Q: How can a small helical binder grip a site on bacterial ferrochelatase that mixes greasy phenylalanines, leucines and prolines with positively charged arginines?

The target: MLSTSNKIFMPHQKTAVILFQLGGPDSLEAVEPFLYNLFMDPDIINFPFAFLFRRPLAKLISNRRAKKVRNNYTLIGGKSPLLDLTRQQARALGERLHHKGIQARVFIAMRYWHPMTNEVVKELQSDGFQQVILLPLYPQFSQATTGSSINEWNRQAKKQGLDIPTRTVCCYPNHPAFLDALVENINKSLEKFSGVSPESLDLVFSAHGVPVNYIQQGDPYQLQMEETVRRVLERGQWQSPHILCYQSKVGPMQWLKPSLLETVERLARNGRKHLLVIPIAFVTDHIETLHEINIEVRHQAMTHGVQQFELMPALNDHPKYIECLADLVSRQFTREEECKTCEQLWRQDRERIKPKKCPHGLSKEL

The starting binder, 74 residues long: SDDDESREELKEFFKEMLSEVRKYLEDSDSGDEEERKIAEAIAEILAKIIEAIENGEDDEVIYEYLEELIDIFI

Folding the sequences together gives this model.
Amino acid sequence: MLSTSNKIFMPHQKTAVILFQLGGPDSLEAVEPFLYNLFMDPDIINFPFAFLFRRPLAKLISNRRAKKVRNNYTLIGGKSPLLDLTRQQARALGERLHHKGIQARVFIAMRYWHPMTNEVVKELQSDGFQQVILLPLYPQFSQATTGSSINEWNRQAKKQGLDIPTRTVCCYPNHPAFLDALVENINKSLEKFSGVSPESLDLVFSAHGVPVNYIQQGDPYQLQMEETVRRVLERGQWQSPHILCYQSKVGPMQWLKPSLLETVERLARNGRKHLLVIPIAFVTDHIETLHEINIEVRHQAMTHGVQQFELMPALNDHPKYIECLADLVSRQFTREEECKTCEQLWRQDRERIKPKKCPHGLSKEL
Amino acid sequence: SDDDESREELKEFFKEMLSEVRKYLEDSDSGDEEERKIAEAIAEILAKIIEAIENGEDDEVIYEYLEELIDIFI
């Protein structure tokens, strides 16, 4: 049974900080089982009848797609860099927490490859941890990311009888240090455009897409993504035009528009020659930045006449992003306050569907 | 043979799946319009796979329909 959020967390008590990430294959041989785990996730594939055939369907899909996906990973070095980069984030966070006087050890729980959530839950039970803080490496909440990781944590904690007081960070779309890290990376990337006027350069913000029906069911992802972009633009004060678009469409459902590929093709057809693509949902480099954007989308842009295509690197262990994570952990050692992030964003645009999928909001109504 | 046995097992799996998809479609209150369009596309492809197996089509033809089915799910 998970302890309630009403318990006071103390910095001197032994704390486990769990970084949530989706994971990626750490070898070409890992690609097929990684894909199987992905398609076994009911938060990713959930058609009305899919639960009846999930295992054989996941096995079929992973088998039939493994070769293509392995080829993509070969083009970026033969494996996902995600685990190594996430370990760098975990190490930097652990050191920062130590300097803040917090007795914490940072763990990585990957959703679809090692270290798996069940492995982390098992490890916690032997080391005398008194407090757990769940910290997603997804700044914006979605059912497909934060929701999936929390659901898997809860399943494994229940299955293994983990009974440690637990607090959850659900999102941080407008945290000042996160925004500052993005602005610094954008400014550094802009230095690559020598002699290009701001009016001739496009800032192309890109985020992982989600199905429109998630938004219709109250998933706050789109509102939070728009908030991140708005606050980054306020801080950066760039004169260049900008657009927010969505990448990585999977499946037959209608997805958030505009798509990244269609946007880049349209900009190229309209004579735009200089594009900076800014991934704002991905805090760690992986296949969707290094291959989808930097190889596939770049190729389409250059083929259609773009003269310079630059990709902003993900934040990875950027010091201000690590400070954001450390601040989020530090906040758990005060009395828990009601999160109003999604409600406040919704009030700014009342034509939007009121969000229901934030863990703090779901917890309040449950 | 093992190949014939595998095709028969695959056919029976898809027949079961098609049956469930058709039950879903026969329920006039099931799903919204988008979900029902997806279910109709799945049923059509499943029927083609089953027919291709029953007609003794080459593996390449069956794999083409399998790719169409997979593309719907991912």

A: It must cover the nonpolar surface while accommodating the charges. All structures and outcomes here are computed by prediction, not measured. Each variant is compared with the reference, the best design so far.

Q: Take the binder mutations Glu12→Lys, Glu34→Asp and Tyr63→Phe. Glu12 has no lasting contact, Glu34 touches target Met253 and hydrogen-bonds to the Gln254 backbone, and Tyr63 meets target Arg64. Is predicted binding unaffected?

A: No, it drops sharply, leaving no reliable pose. With no contacts to inspect, the cause is unclear.

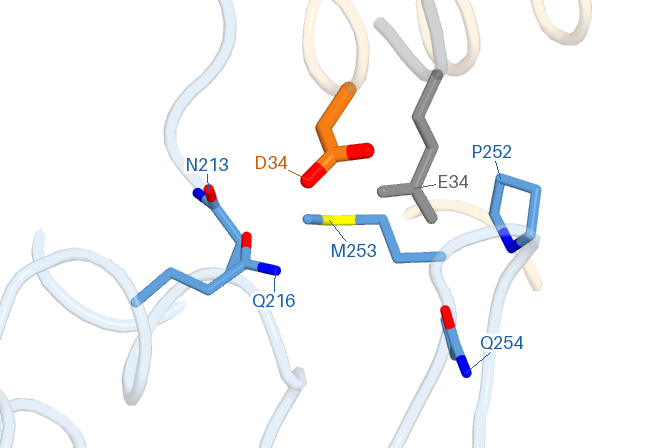
Glu34→Asp near target Met253 and Gln254, with the old side chain gray, the new one orange and target residues blue. Each close-up shows one of several predicted models, with close polar atoms joined by dashes; only those that persist from model to model count as bonds in the text.

Q: Glu20→Pro and Ile38→Ala alter residues lying against target Leu52 and Phe53, and Pro252 and Met253, respectively. A colleague expects poorer binding. Do the predictions agree?

A: Yes, far poorer, with no dependable placement. Proline may disrupt the first helix, and alanine offers less nonpolar surface.

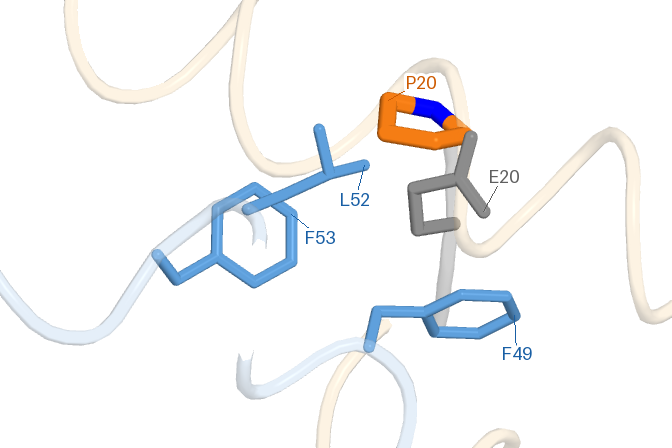
Glu20→Pro beside target Phe49, Leu52 and Phe53.

Q: Phe13 rests on target Phe53 and Pro56, while Phe14 grazes target Leu60. Do Phe13→Ile and Phe14→Gly give a firmer predicted hold?

A: No, about as firm, so the reference stays. Neither new residue keeps a stable contact, and binder Glu16 leaves Phe53. Binder Leu66 picks up Leu60, perhaps compensating.

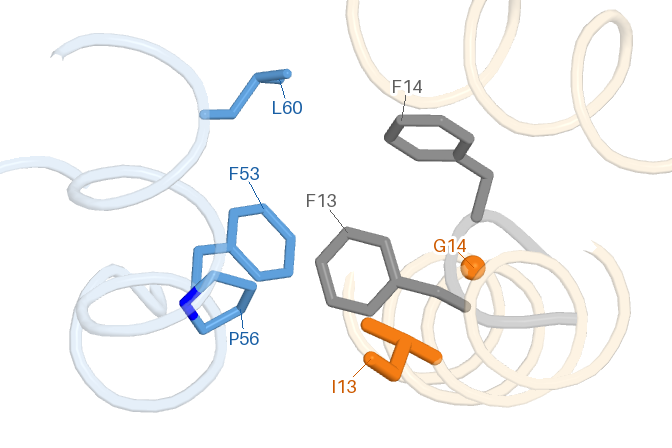
Phe13→Ile and Phe14→Gly with target Phe53, Pro56 and Leu60.

Q: Met17 contacts target Phe53, and Phe73 contacts target Phe47 and Leu57. Would Met17→Gln with Phe73→Met leave modelled binding unchanged?

A: No, it falls steeply, and the pose becomes uncertain. A polar amide and a flexible chain may both fit these greasy patches poorly.

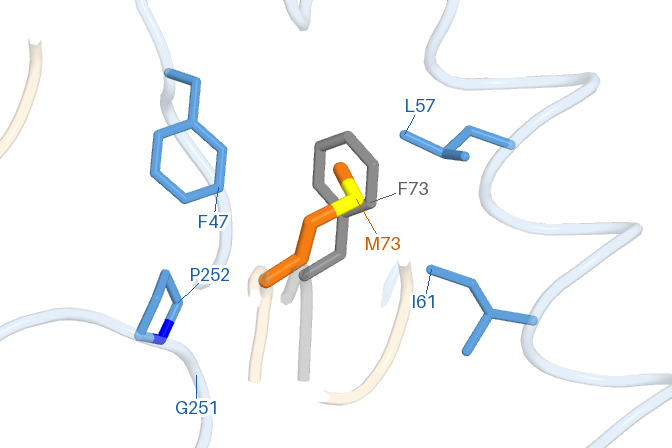
Phe73→Met among target Phe47, Leu57 and Ile61.

Q: Met17→Phe and Phe73→Tyr revisit those positions, alongside Asp71→Val, where the aspartate forms a salt bridge with target Arg65. Is my colleague right to expect weaker binding?

A: Yes, it is predicted to be much weaker, without a credible pose. Valine cannot pair with arginine, and the bulkier replacements may crowd the interface.

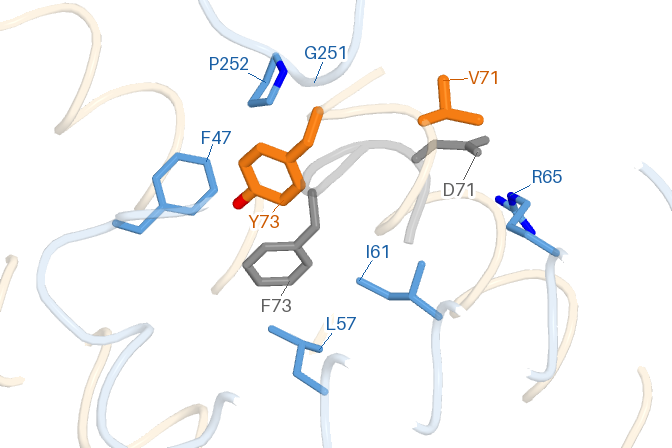
Phe73→Tyr and Asp71→Val near target Phe47, Leu57 and Arg65.

Q: Consider Glu20→Tyr, Glu34→Leu and Glu67→Trp. The first two glutamates touch target Leu52, Phe53, Met253 and Gln254 between them; Glu67 pairs with target Arg64 and Arg65. Is the modelled grip tighter?

A: No, much looser, with no trustworthy placement. Removing three negative charges, including a partner for both arginines, may outweigh the added nonpolar surface.

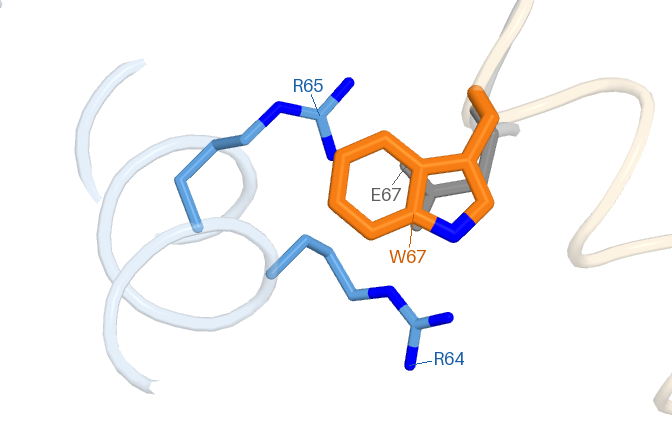
Glu67→Trp beside target Arg64 and Arg65.

Q: Phe13 lies on target Phe53 and Pro56, and Glu35 has no regular partner. Do Phe13→Leu and Glu35→Trp leave predicted binding where it is?

A: No, it rises, and this variant becomes the reference. Leu13 keeps only Pro56, and binder Glu16 loses Phe53, but Trp35 spreads across target Phe47, Pro48, Phe49, Pro252 and Met253. Its broad ring bridging two nonpolar loops is the likely reason, though the mutations come together.

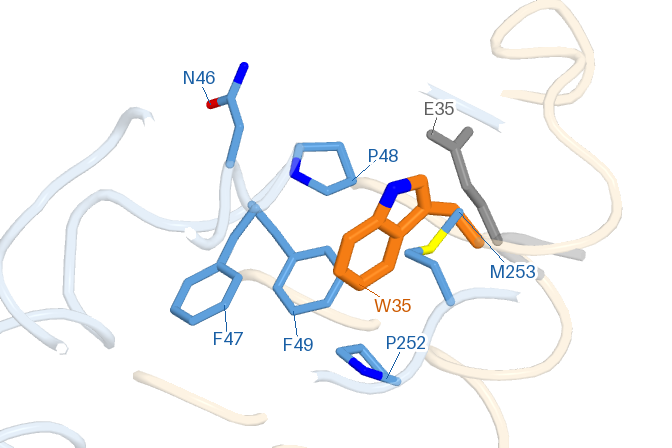
Glu35→Trp amid target Phe47, Pro48, Phe49, Pro252 and Met253.

Q: Glu67→Asp shortens the partner of target Arg64 and Arg65, and Ile74→Val trims a residue nestled against target Phe39, Ile61 and Arg65. My colleague expects poorer binding. Is that the prediction?

A: No, it is comparable, and the reference stands. Asp67 keeps both salt bridges, suggesting charge matters more than length here. Val74 only brushes those neighbours and target Lys249, while binder Tyr63 gains contact with Arg64.

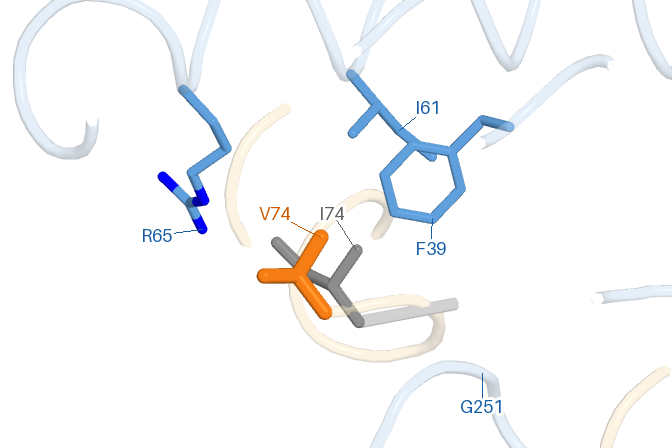
Ile74→Val near target Phe39, Ile61 and Arg65.

Q: What about Glu34→Asn, Glu67→Asp and Ile70→Trp? Glu34 contacts target Met253 and Gln254, Glu67 the two arginines, and Ile70 target Leu60, Ile61, Arg64 and Arg65. Is computed binding firmer?

A: No, far less firm, with no convincing pose. Since Asp67 is tolerated in the previous variant, suspicion falls on the other mutations, particularly a tryptophan that may overfill Ile70's space.

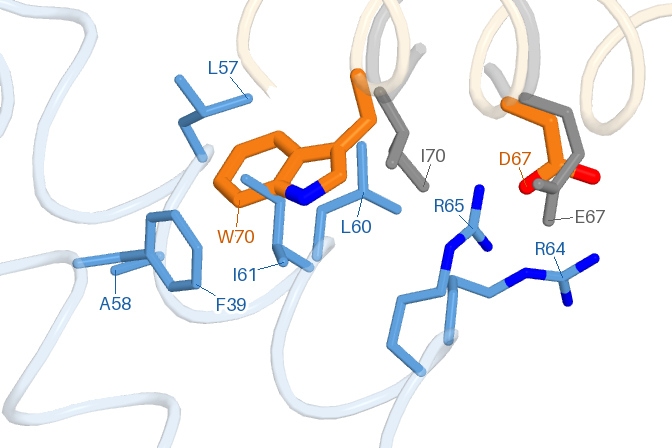
Ile70→Trp and Glu67→Asp with target Leu60, Ile61, Arg64 and Arg65.

Q: In the reference, Glu20 skims target Phe49, Asp71 pairs with target Arg65, and Phe73 sits among target Phe47, Leu57, Ile61 and Pro252, its backbone hydrogen-bonded to Gly251. Are Glu20→Ile, Asp71→Glu and Phe73→Glu neutral for predicted binding?

A: No, it drops greatly, and no reliable complex emerges. Burying a carboxylate in Phe73's oily pocket is a plausible cost, since it would give up its water.

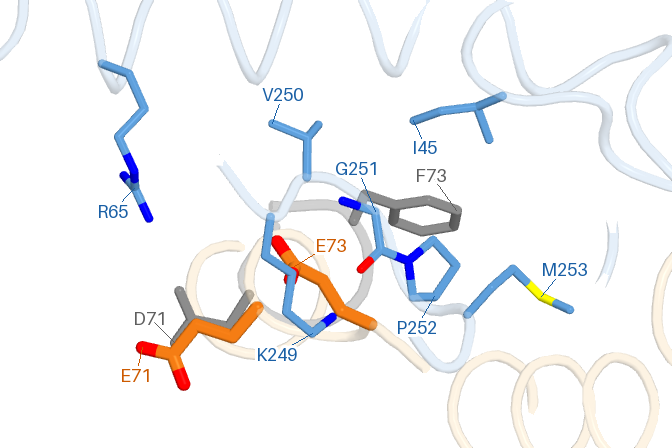
Phe73→Glu and Asp71→Glu near target Arg65, Gly251 and Pro252.

Q: Take Ser30→Asn, Glu34→Asp and Ile38→Phe. Ser30 has no persistent contact, Glu34 holds target Met253 and Gln254, and Ile38 meets target Pro252 and Met253. Is my colleague's expectation of weaker binding borne out?

A: No, predicted binding is stronger, making this the reference. Asn30 stays free and Asp34 just grazes Gln254, so Glu34's hydrogen bond seems dispensable in this setting. Phe38 reaches target Phe47, Phe49 and Pro252, while binder Trp35 gives up the latter two and binder Phe73 gains target Phe53. The extra aromatic packing probably helps.

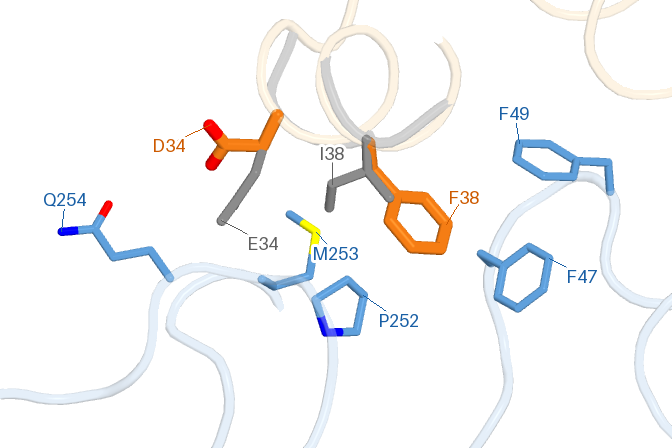
Ile38→Phe and Glu34→Asp with target Phe47, Phe49, Pro252 and Gln254.

Q: Asp34 lightly touches target Gln254, and Phe73 contacts target Phe47, Phe53 and Leu57. Do Asp34→Gly and Phe73→Leu tighten the modelled hold?

A: No, they weaken it and are discarded. Gly34 has no stable contact, and Leu73 keeps only Phe47 and Leu57. Binder Val21, Ile42 and Leu46 also lose Phe53, though binder Glu20 gains it and Met17 reaches Leu57. Leucine may underfill the pocket, and glycine may loosen the second helix.

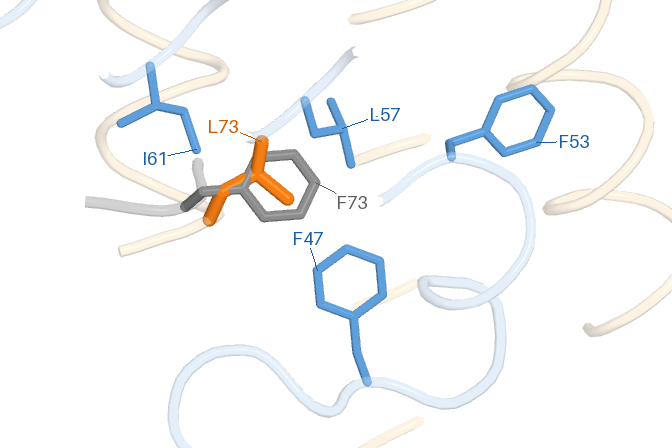
Phe73→Leu among target Phe47, Phe53 and Leu57.

Q: Val21 touches target Phe49 and Phe53, Lys37 has no settled partner, and Leu66 lies on target Leu60. Is predicted binding unaffected by Val21→Ala, Lys37→Arg and Leu66→Ile?

A: No, it rises greatly, and this becomes the reference. Ala21 keeps Phe49, Ile66 keeps Leu60, and Arg37 lies against target Pro252, hydrogen-bonding to its backbone. Binder Leu13 and Glu16 gain Phe53 and Phe14 gains Leu60, while binder Phe38 and Ala39 lose Phe49 and Ile42 loses Phe53. The new hydrogen bond may contribute, and the smaller alanine may let the first helix settle closer, but neither is isolated.

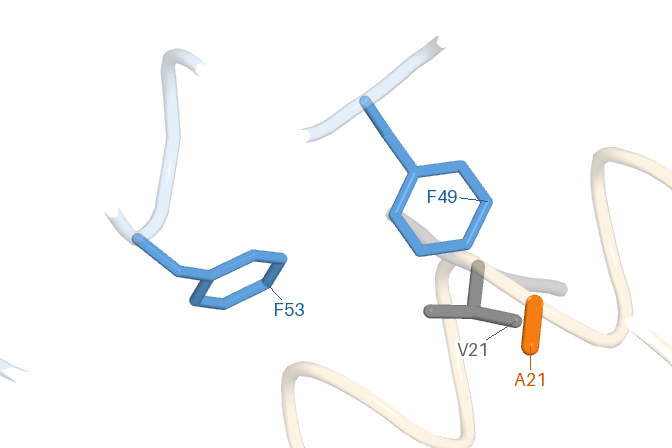
Val21→Ala beside target Phe49 and Phe53.

Q: Ala21 contacts target Phe49, Tyr24 covers target Pro48 and Phe49, and Asp32 brushes target Asn213. My colleague expects Ala21→Trp, Tyr24→Leu and Asp32→Thr to bind more poorly. Do the predictions concur?

A: Yes, much more poorly, with no dependable pose. Tryptophan may not fit where alanine and valine do, and leucine lacks tyrosine's flat face for covering proline.

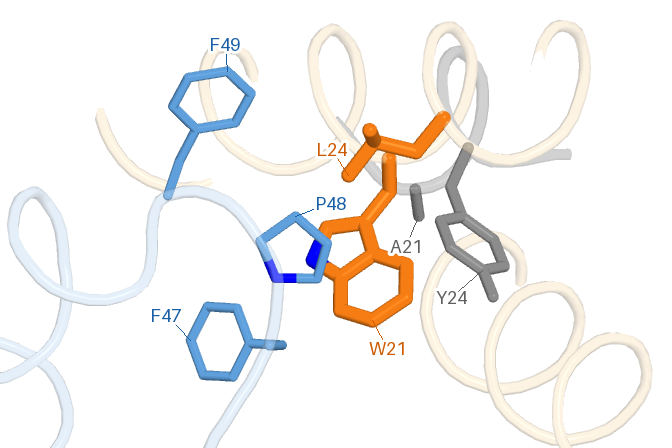
Tyr24→Leu and Ala21→Trp near target Phe47, Pro48 and Phe49.

Q: Which design comes out best?

A: The one carrying Phe13→Leu, Val21→Ala, Ser30→Asn, Glu34→Asp, Glu35→Trp, Lys37→Arg, Ile38→Phe and Leu66→Ile. It is predicted to bind far better than the start, with a confidently modelled interface.

Its sequence: SDDDESREELKELFKEMLSEARKYLEDSDNGDEDWRRFAEAIAEILAKIIEAIENGEDDEVIYEYIEELIDIFI

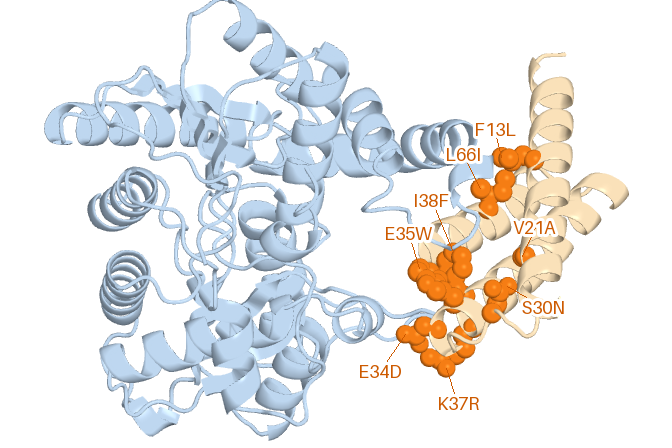
The final complex, with the target pale blue, the binder pale orange and side chains differing from the start as orange spheres.

Q: What does this target want from a binder?

A: The predictions favor aromatic binder residues at 24, 35 and 38 against the target loops around Phe47 and Pro252, with Arg37 bonding to Pro252's backbone. They favor Leu13 and Met17 on target Phe53, a small residue at 21, and Phe73 against target Phe47 and Leu57. Along the target helix bearing Leu60, Ile61, Arg64 and Arg65, they favor aliphatic side chains at binder positions 66, 70 and 74 and acids at 67 and 71.

Because the mutations come in groups, the cautions are inferences: avoid proline or glycine in the helices near positions 20 and 34, tryptophan at 21 or 70, losing the arginines' acidic partners, and replacing Phe73, especially with a charged residue.